The target is a DUF4377 domain-containing protein from Bacteroidota.

Target sequence: MKNIIFLSLFAIILFANCQDEVTPPDNNNDLVEATITMPNPMACPTICCSGWFIDIDGVQHHFIDFPEDSDFTSADIENYPVEVLISYEDSDECWEITIVLLEIEAN

Starting nanobody, numbered straight along the chain rather than by an antibody scheme: EVQLVESGGGLVQTGGSLRLSCTASGSLSSFLIMGWYRQVPGTQYELVAGIFANGTAFYEDSVKGRFTISRDNAKNTLYLQMNSLKPEDTGMYYCAGYQPGATELSWGQGTQVTVSS

Predicted complex (target, then binder):
Amino acid sequence: MKNIIFLSLFAIILFANCQDEVTPPDNNNDLVEATITMPNPMACPTICCSGWFIDIDGVQHHFIDFPEDSDFTSADIENYPVEVLISYEDSDECWEITIVLLEIEAN
Amino acid sequence: EVQLVESGGGLVQTGGSLRLSCTASGSLSSFLIMGWYRQVPGTQYELVAGIFANGTAFYEDSVKGRFTISRDNAKNTLYLQMNSLKPEDTGMYYCAGYQPGATELSWGQGTQVTVSS
């Protein structure tokens, strides 16, 4: 019966920790914040020297094309850098930092 | 205007190592991205490795694991450490960099690397 007091203290701590982390009820949005920093300025005769550089959480990445059916494209960019919301996957092409954009929106 | 000057090229045997240097006349930190290019005689030039101002590096597949790009802002120098050299690595190596607002890359004069079998 004296172990019930320790369970109550642990339960109070667990409830406080659970309340500190709020997960939104509609958390199906996979979009992350990113910054398109510049068009790729590095020139070479392959497709890998085209596209843009993009910063995701302080790490530089590269992408070649905007998504095929995207409403947001390079034509919408007046000035760099530009803040966006994206989803992406790693690319097997070009460089280890090269990604494929799946979705992109203005931020 | 910042100028780039390469050095460290030469003749080396297969399996050997070379370290290329690219010294800037001004601040290396003014470049948002720098890279090493090479041109093998009779071919188009290629971007061998690149590095961002924050130190993120990337490599062409043919050199990954053998070459290391680095930059030392205190010495105003970009490096390319080339290990396990192959005859296919023979060519003219160029340092290049992009400054904000530039319409073209800044280029060095090139340094020759020759790898004998």

All structures here are predicted, and every verdict on binding is computed from their interfaces, not measured.

## Step 1: CDR2 and CDR3

What does F58L + Y59W + L105F do to the starting nanobody?

Result: The combination is predicted to be very harmful, and it is dropped. Leu58 keeps the old phenylalanine's contacts with target Trp95 and Ile97 and adds Met42. Trp59 only grazes target Trp95, and Phe105 reaches target Pro41 as well as Met42. But the binder's framework Tyr37 loses its hold on target Met42 and Ala43, including a hydrogen bond to the Ala43 backbone. That may outweigh the gains, though no single change can be blamed.

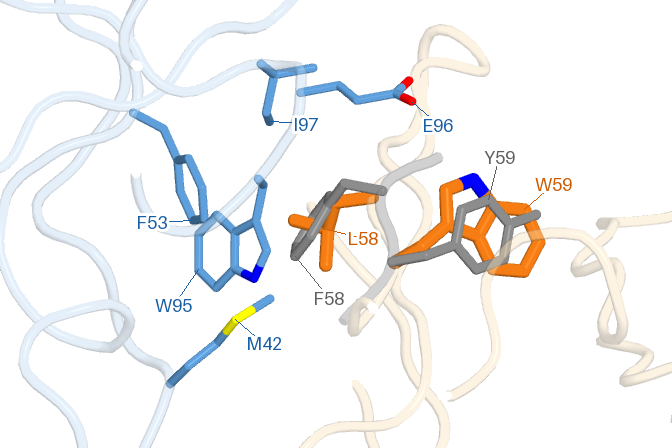
F58L and Y59W near target Met42, Trp95 and Ile97, with old side chains gray, new ones orange and target residues blue. Here and below, any dashes link polar atoms that lie close in one sampled model; the discussion ignores those that don't recur across predictions.

## Step 2: Position 58

What happens with F58A, which trades a CDR2 ring for a methyl group?

Result: The prediction is that it does serious harm, so Phe58 stays. Alanine still touches target Trp95 and Ile97, but it probably covers far less of these large, greasy side chains.

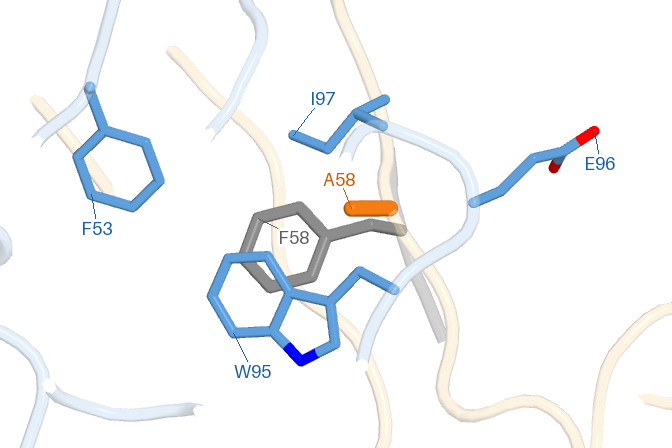
F58A beside target Trp95 and Ile97.

## Step 3: Position 98

How does Y98F, removing a hydroxyl from CDR3, fare?

Result: This change is predicted to be helpful and gives a new best design. Either ring rests against target Met38 and Pro41, so the contacts alone don't explain the gain. Both partners are nonpolar, and phenylalanine may spare the cost of placing a hydroxyl beside them.

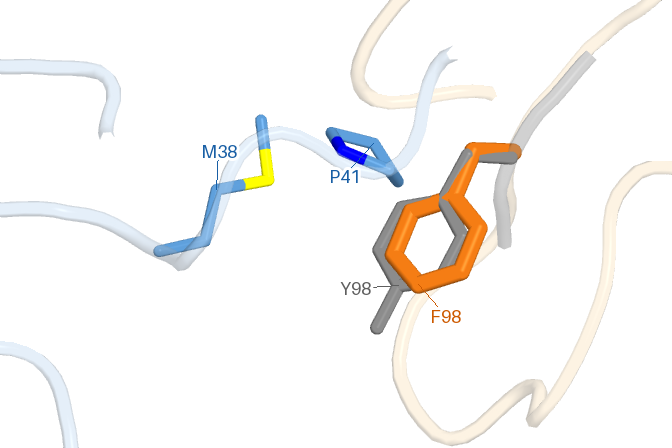
Y98F beside target Met38 and Pro41.

## Step 4: Position 98

What does the larger ring of F98W do?

Result: It is predicted to be harmful, and Phe98 is kept. Tryptophan meets the same target residues, Met38 and Pro41, and finds no new partner. Since tyrosine also trails phenylalanine, this spot seems to prefer a compact ring without a polar group.

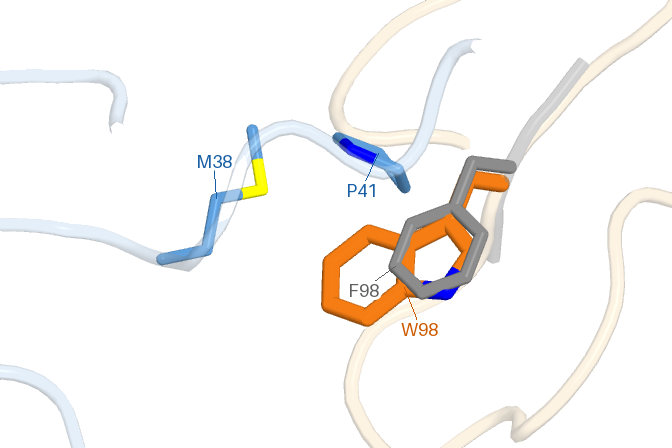
F98W beside target Met38 and Pro41.

## Step 5: All three CDRs

How does I33Y + N54L + F98Y compare with the best design so far?

Result: The set is predicted to be very harmful and is discarded. Tyr33 keeps target Met38 and Phe53 but loses Met42, which isoleucine reached. Leu54 leans on target Gln60, giving up asparagine's hydrogen bond to the target's Gly58 backbone. In the binder's framework, Tyr37 lets go of target Ala43, and Leu47 of target Cys49. F98Y undoes an earlier gain with unchanged contacts, but its share of the damage is unknown.

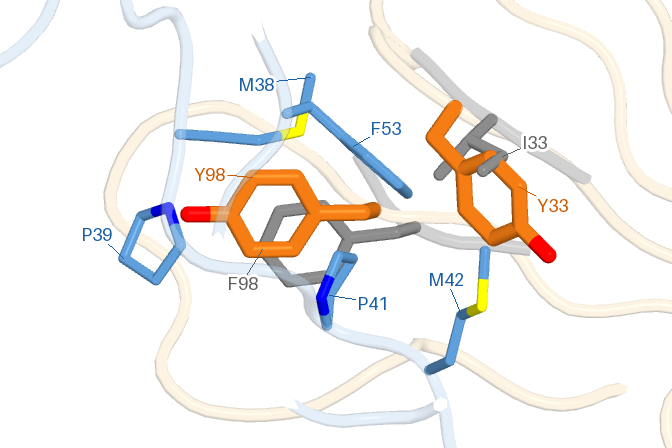
I33Y and F98Y near target Met38, Pro41, Met42 and Phe53.

## Step 6: Position 56

What comes of T56V, which swaps a hydroxyl for a methyl in CDR2?

Result: The change is predicted to be harmless but no real help, so Thr56 stays. Threonine sits against target Gln60, while valine only brushes Gln60 and Ile97. Meanwhile, binder Asn54 moves its hydrogen bond from the target's Gly58 backbone to Gln60. These shifts may roughly cancel.

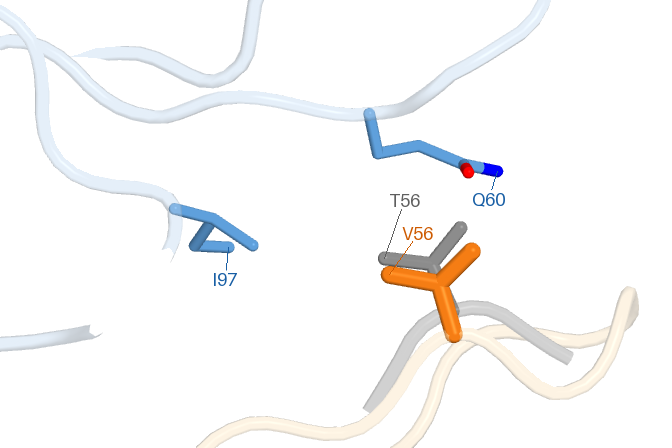
T56V beside target Gln60 and Ile97.

## Step 7: CDR2 and CDR3

What is the effect of F58L + Y59L + F98D?

Result: Together they are predicted to be severely harmful, and none is kept. The variant cannot be placed reliably on the target. Beforehand, binder Phe58 lay against target Trp95 and Ile97, the backbone of binder Tyr59 hydrogen-bonded to target Glu96, and binder Phe98 covered target Met38 and Pro41. Losing the rings and putting a charge by a nonpolar patch are plausible causes that this step cannot separate.

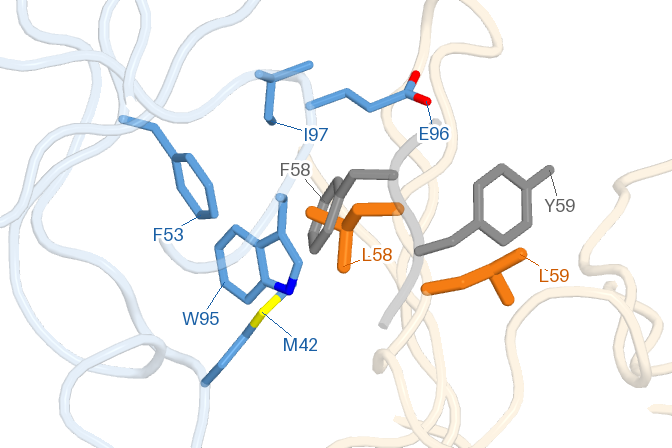
F58L and Y59L near target Trp95, Glu96 and Ile97.

## Step 8: Position 54

How does N54S, a shorter polar side chain in CDR2, play out?

Result: Serine is predicted to be helpful and joins Phe98 in the best design so far. Asparagine's hydrogen bond to the target's Gly58 backbone gives way to one from serine to target Gln60, and binder Thr56 now bonds to Gln60 too. Asn54 reached Gln60 in step 6 without a net gain, so the benefit may come from how the smaller residue lets the loop settle.

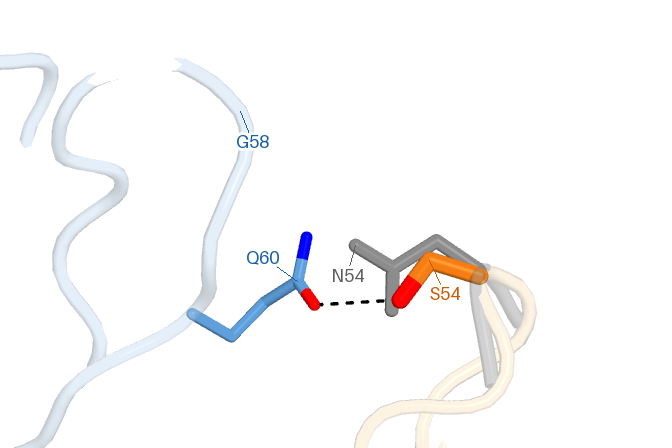
N54S beside target Gly58 and Gln60.

## Step 9: Position 34

What does M34P do in CDR1?

Result: A very harmful effect is predicted, and Met34 stays. The methionine hardly meets target Met42, yet with proline no dependable binding pose emerges. This position usually points into a nanobody's core, so proline, with its rigid backbone and missing amide hydrogen, may disturb the fold.

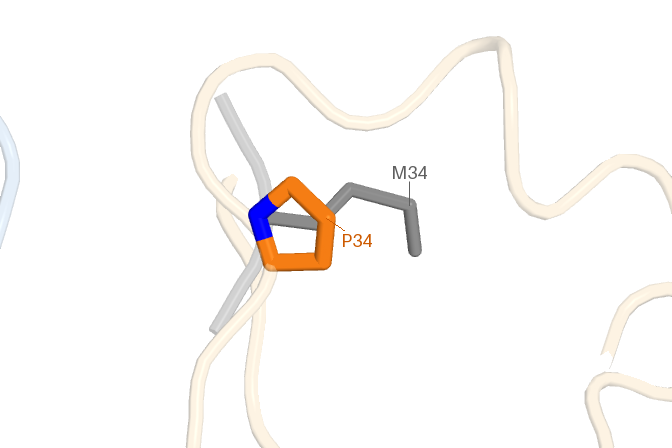
M34P, with no target residue close enough to be drawn.

## Step 10: Position 58

How does F58L fare on its own?

Result: It is predicted to be very harmful, so Phe58 is retained. Leucine still reaches target Trp95 and Ile97, and binder Tyr45 picks up target Ala43 and Cys44, but binder Ser54 and Thr56 lose their hydrogen bonds to target Gln60. Taken with alanine, this suggests that being hydrophobic is not enough at position 58. A broad, flat ring may be needed to seat CDR2.

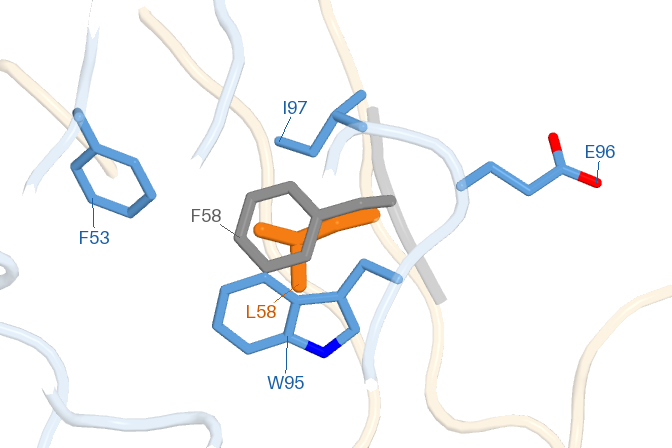
F58L beside target Trp95 and Ile97.

## Step 11: CDR2 and CDR3

What happens with T56V + F58Y + P100A?

Result: The trio is predicted to be helpful, and all three changes are carried forward. Val56 stays against target Gln60 without threonine's hydrogen bond, and Tyr58 keeps an aromatic ring on target Trp95 and Ile97. Binder position 100 has no lasting target contact as either proline or alanine. Elsewhere, framework Tyr45 gains contact with target Cys44 and Pro45, which may contribute. T56V alone made little difference in an earlier design, and no single change can take the credit here.

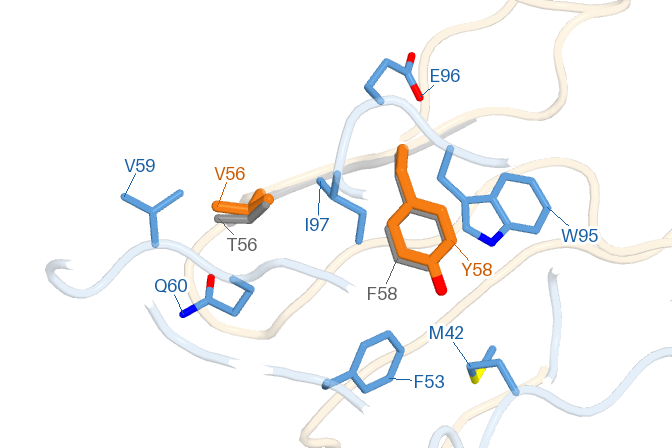
F58Y and T56V near target Gln60, Trp95 and Ile97.

## Step 12: CDR1 and CDR2

Where does L32N + I33V + V56T leave the design?

Result: These changes are predicted to do great harm and are set aside. Polar Asn32 loses leucine's contact with target Met38. The shorter Val33 only skims Met38, whereas isoleucine reached target Met42 and Phe53. Thr56 slips off target Gln60 and just grazes Ile97. Binder Leu105 gains target Pro41, but that probably cannot offset the thinner hydrophobic cover from CDR1.

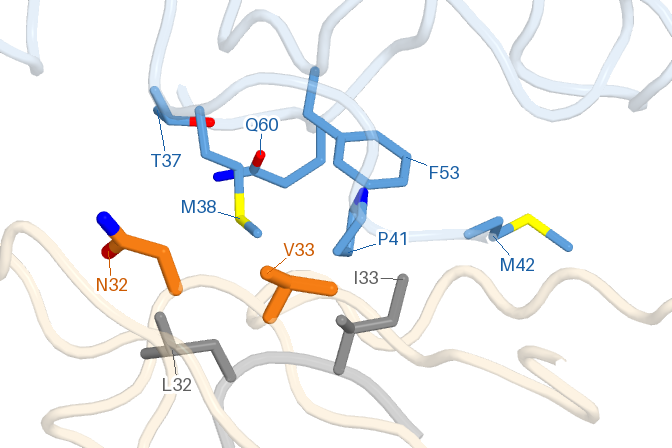
I33V and L32N near target Met38, Met42 and Phe53.

## Step 13: Position 52

What follows from F52G, which removes a CDR2 side chain?

Result: Glycine is predicted to be very harmful, and Phe52 stays. The phenylalanine nestles against target Phe53, Gln60 and Ile97, and without it the nanobody has no convincing placement. Glycine likely leaves a hole in the interface and loosens the loop.

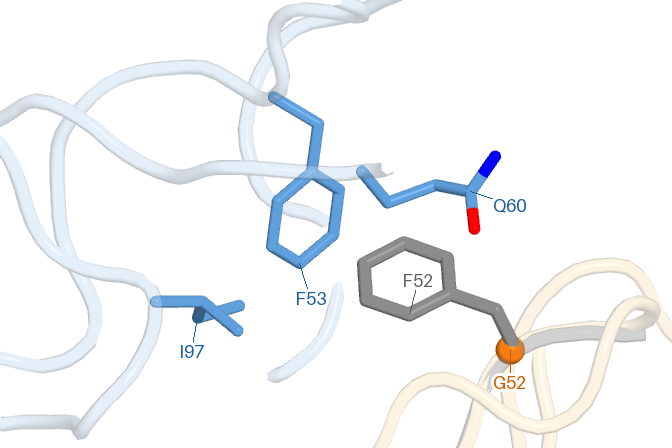
F52G near target Phe53, Gln60 and Ile97, with the variant laid onto the earlier design's pose.

## Step 14: Position 52

And what about F52R, with its long, charged side chain?

Result: This too is predicted to be severely harmful and is dropped. Again, the modelled pose is unreliable. Arginine has bulk, but its charge is probably a poor match for target Phe53 and Ile97. Both replacements point to a need for a large nonpolar surface here.

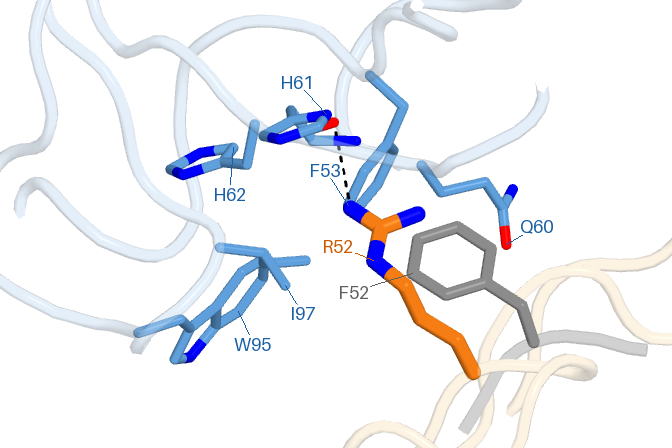
F52R near target Phe53, Gln60 and Ile97.

## Step 15: Position 35

What does adding a side chain with G35L do at the end of CDR1?

Result: The change is predicted to be very harmful, so Gly35 remains. Glycine makes only glancing contact with target Met42, and the leucine variant finds no trustworthy pose. Binder Ile33, Tyr37, Leu47 and Leu105 all gather around Met42, so glycine may be leaving the space that the methionine needs.

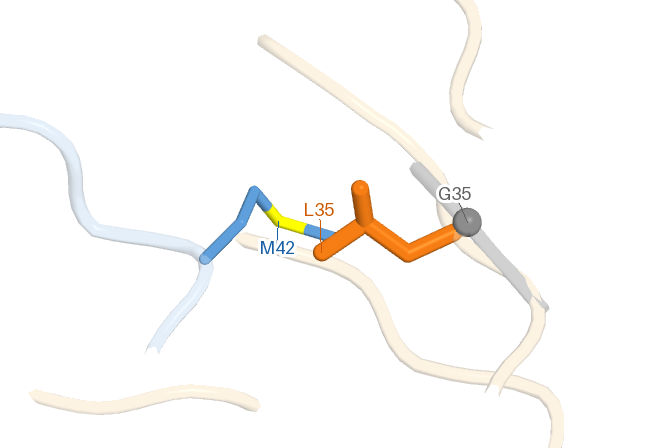
G35L near target Met42, with the variant laid onto the earlier design's pose.

## Step 16: CDR2

How does S54N + V56T + A57T turn out?

Result: The predictions mark it as very harmful, and it is not kept. Asn54 bonds to the target's Gly58 backbone in place of serine's bond to Gln60. Thr56 touches target Gln60 as valine did, and Thr57, like alanine, only skims target Ile97. Farther away, binder Tyr45 loses target Cys44 and Pro45, and binder Leu47 loses target Cys49. The CDR2 changes may tilt the whole nanobody, though their separate effects are unknown.

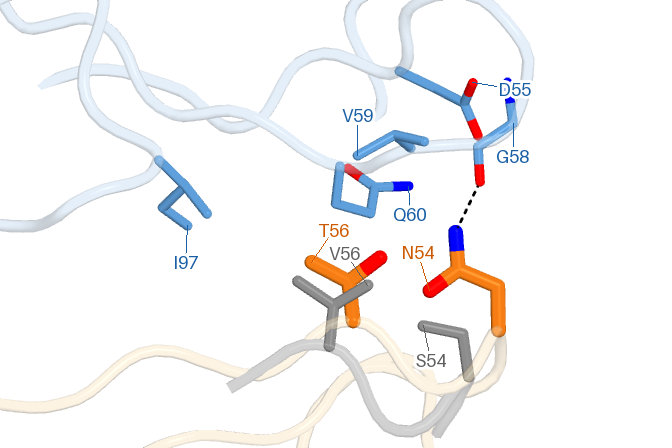
V56T and S54N near target Gly58, Gln60 and Ile97.

## What this target wants

The best design overall comes from step 11. It carries N54S + T56V + F58Y + Y98F + P100A and is predicted to bind far better than the starting nanobody, with a confidently modelled interface.

Final sequence: EVQLVESGGGLVQTGGSLRLSCTASGSLSSFLIMGWYRQVPGTQYELVAGIFASGVAYYEDSVKGRFTISRDNAKNTLYLQMNSLKPEDTGMYYCAGFQAGATELSWGQGTQVTVSS

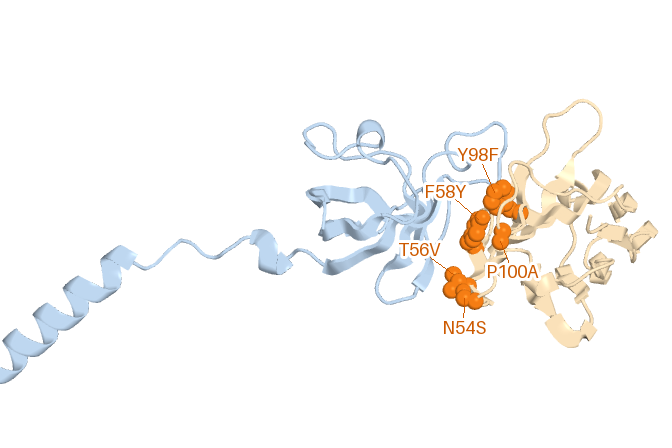
The whole final complex, with the target pale blue, the binder pale orange and side chains that differ from the start as orange spheres.

The predictions favor a largely hydrophobic interface carried by aromatic rings. On the binder, that means phenylalanine at 52 against target Phe53, Gln60 and Ile97, phenylalanine or tyrosine at 58 against target Trp95 and Ile97, and phenylalanine at 98 against target Met38 and Pro41. Beside target Gln60, they favor a small hydrogen-bonding serine at binder position 54, while position 56 accepts valine or threonine.

Around target Met38 and Met42, the favored design keeps the binder's greasy Leu32, Ile33 and Leu105, although these were only changed in combinations. Its framework matters in the models too: Tyr37, Gln44, Tyr45 and Leu47 hold the target loop from Met42 to Cys49, and several poorer variants lose part of that grip.

The predictions argue against leucine or alanine at binder position 58, glycine or arginine at 52, tyrosine or tryptophan at 98, proline at 34, and a bulky side chain in place of Gly35.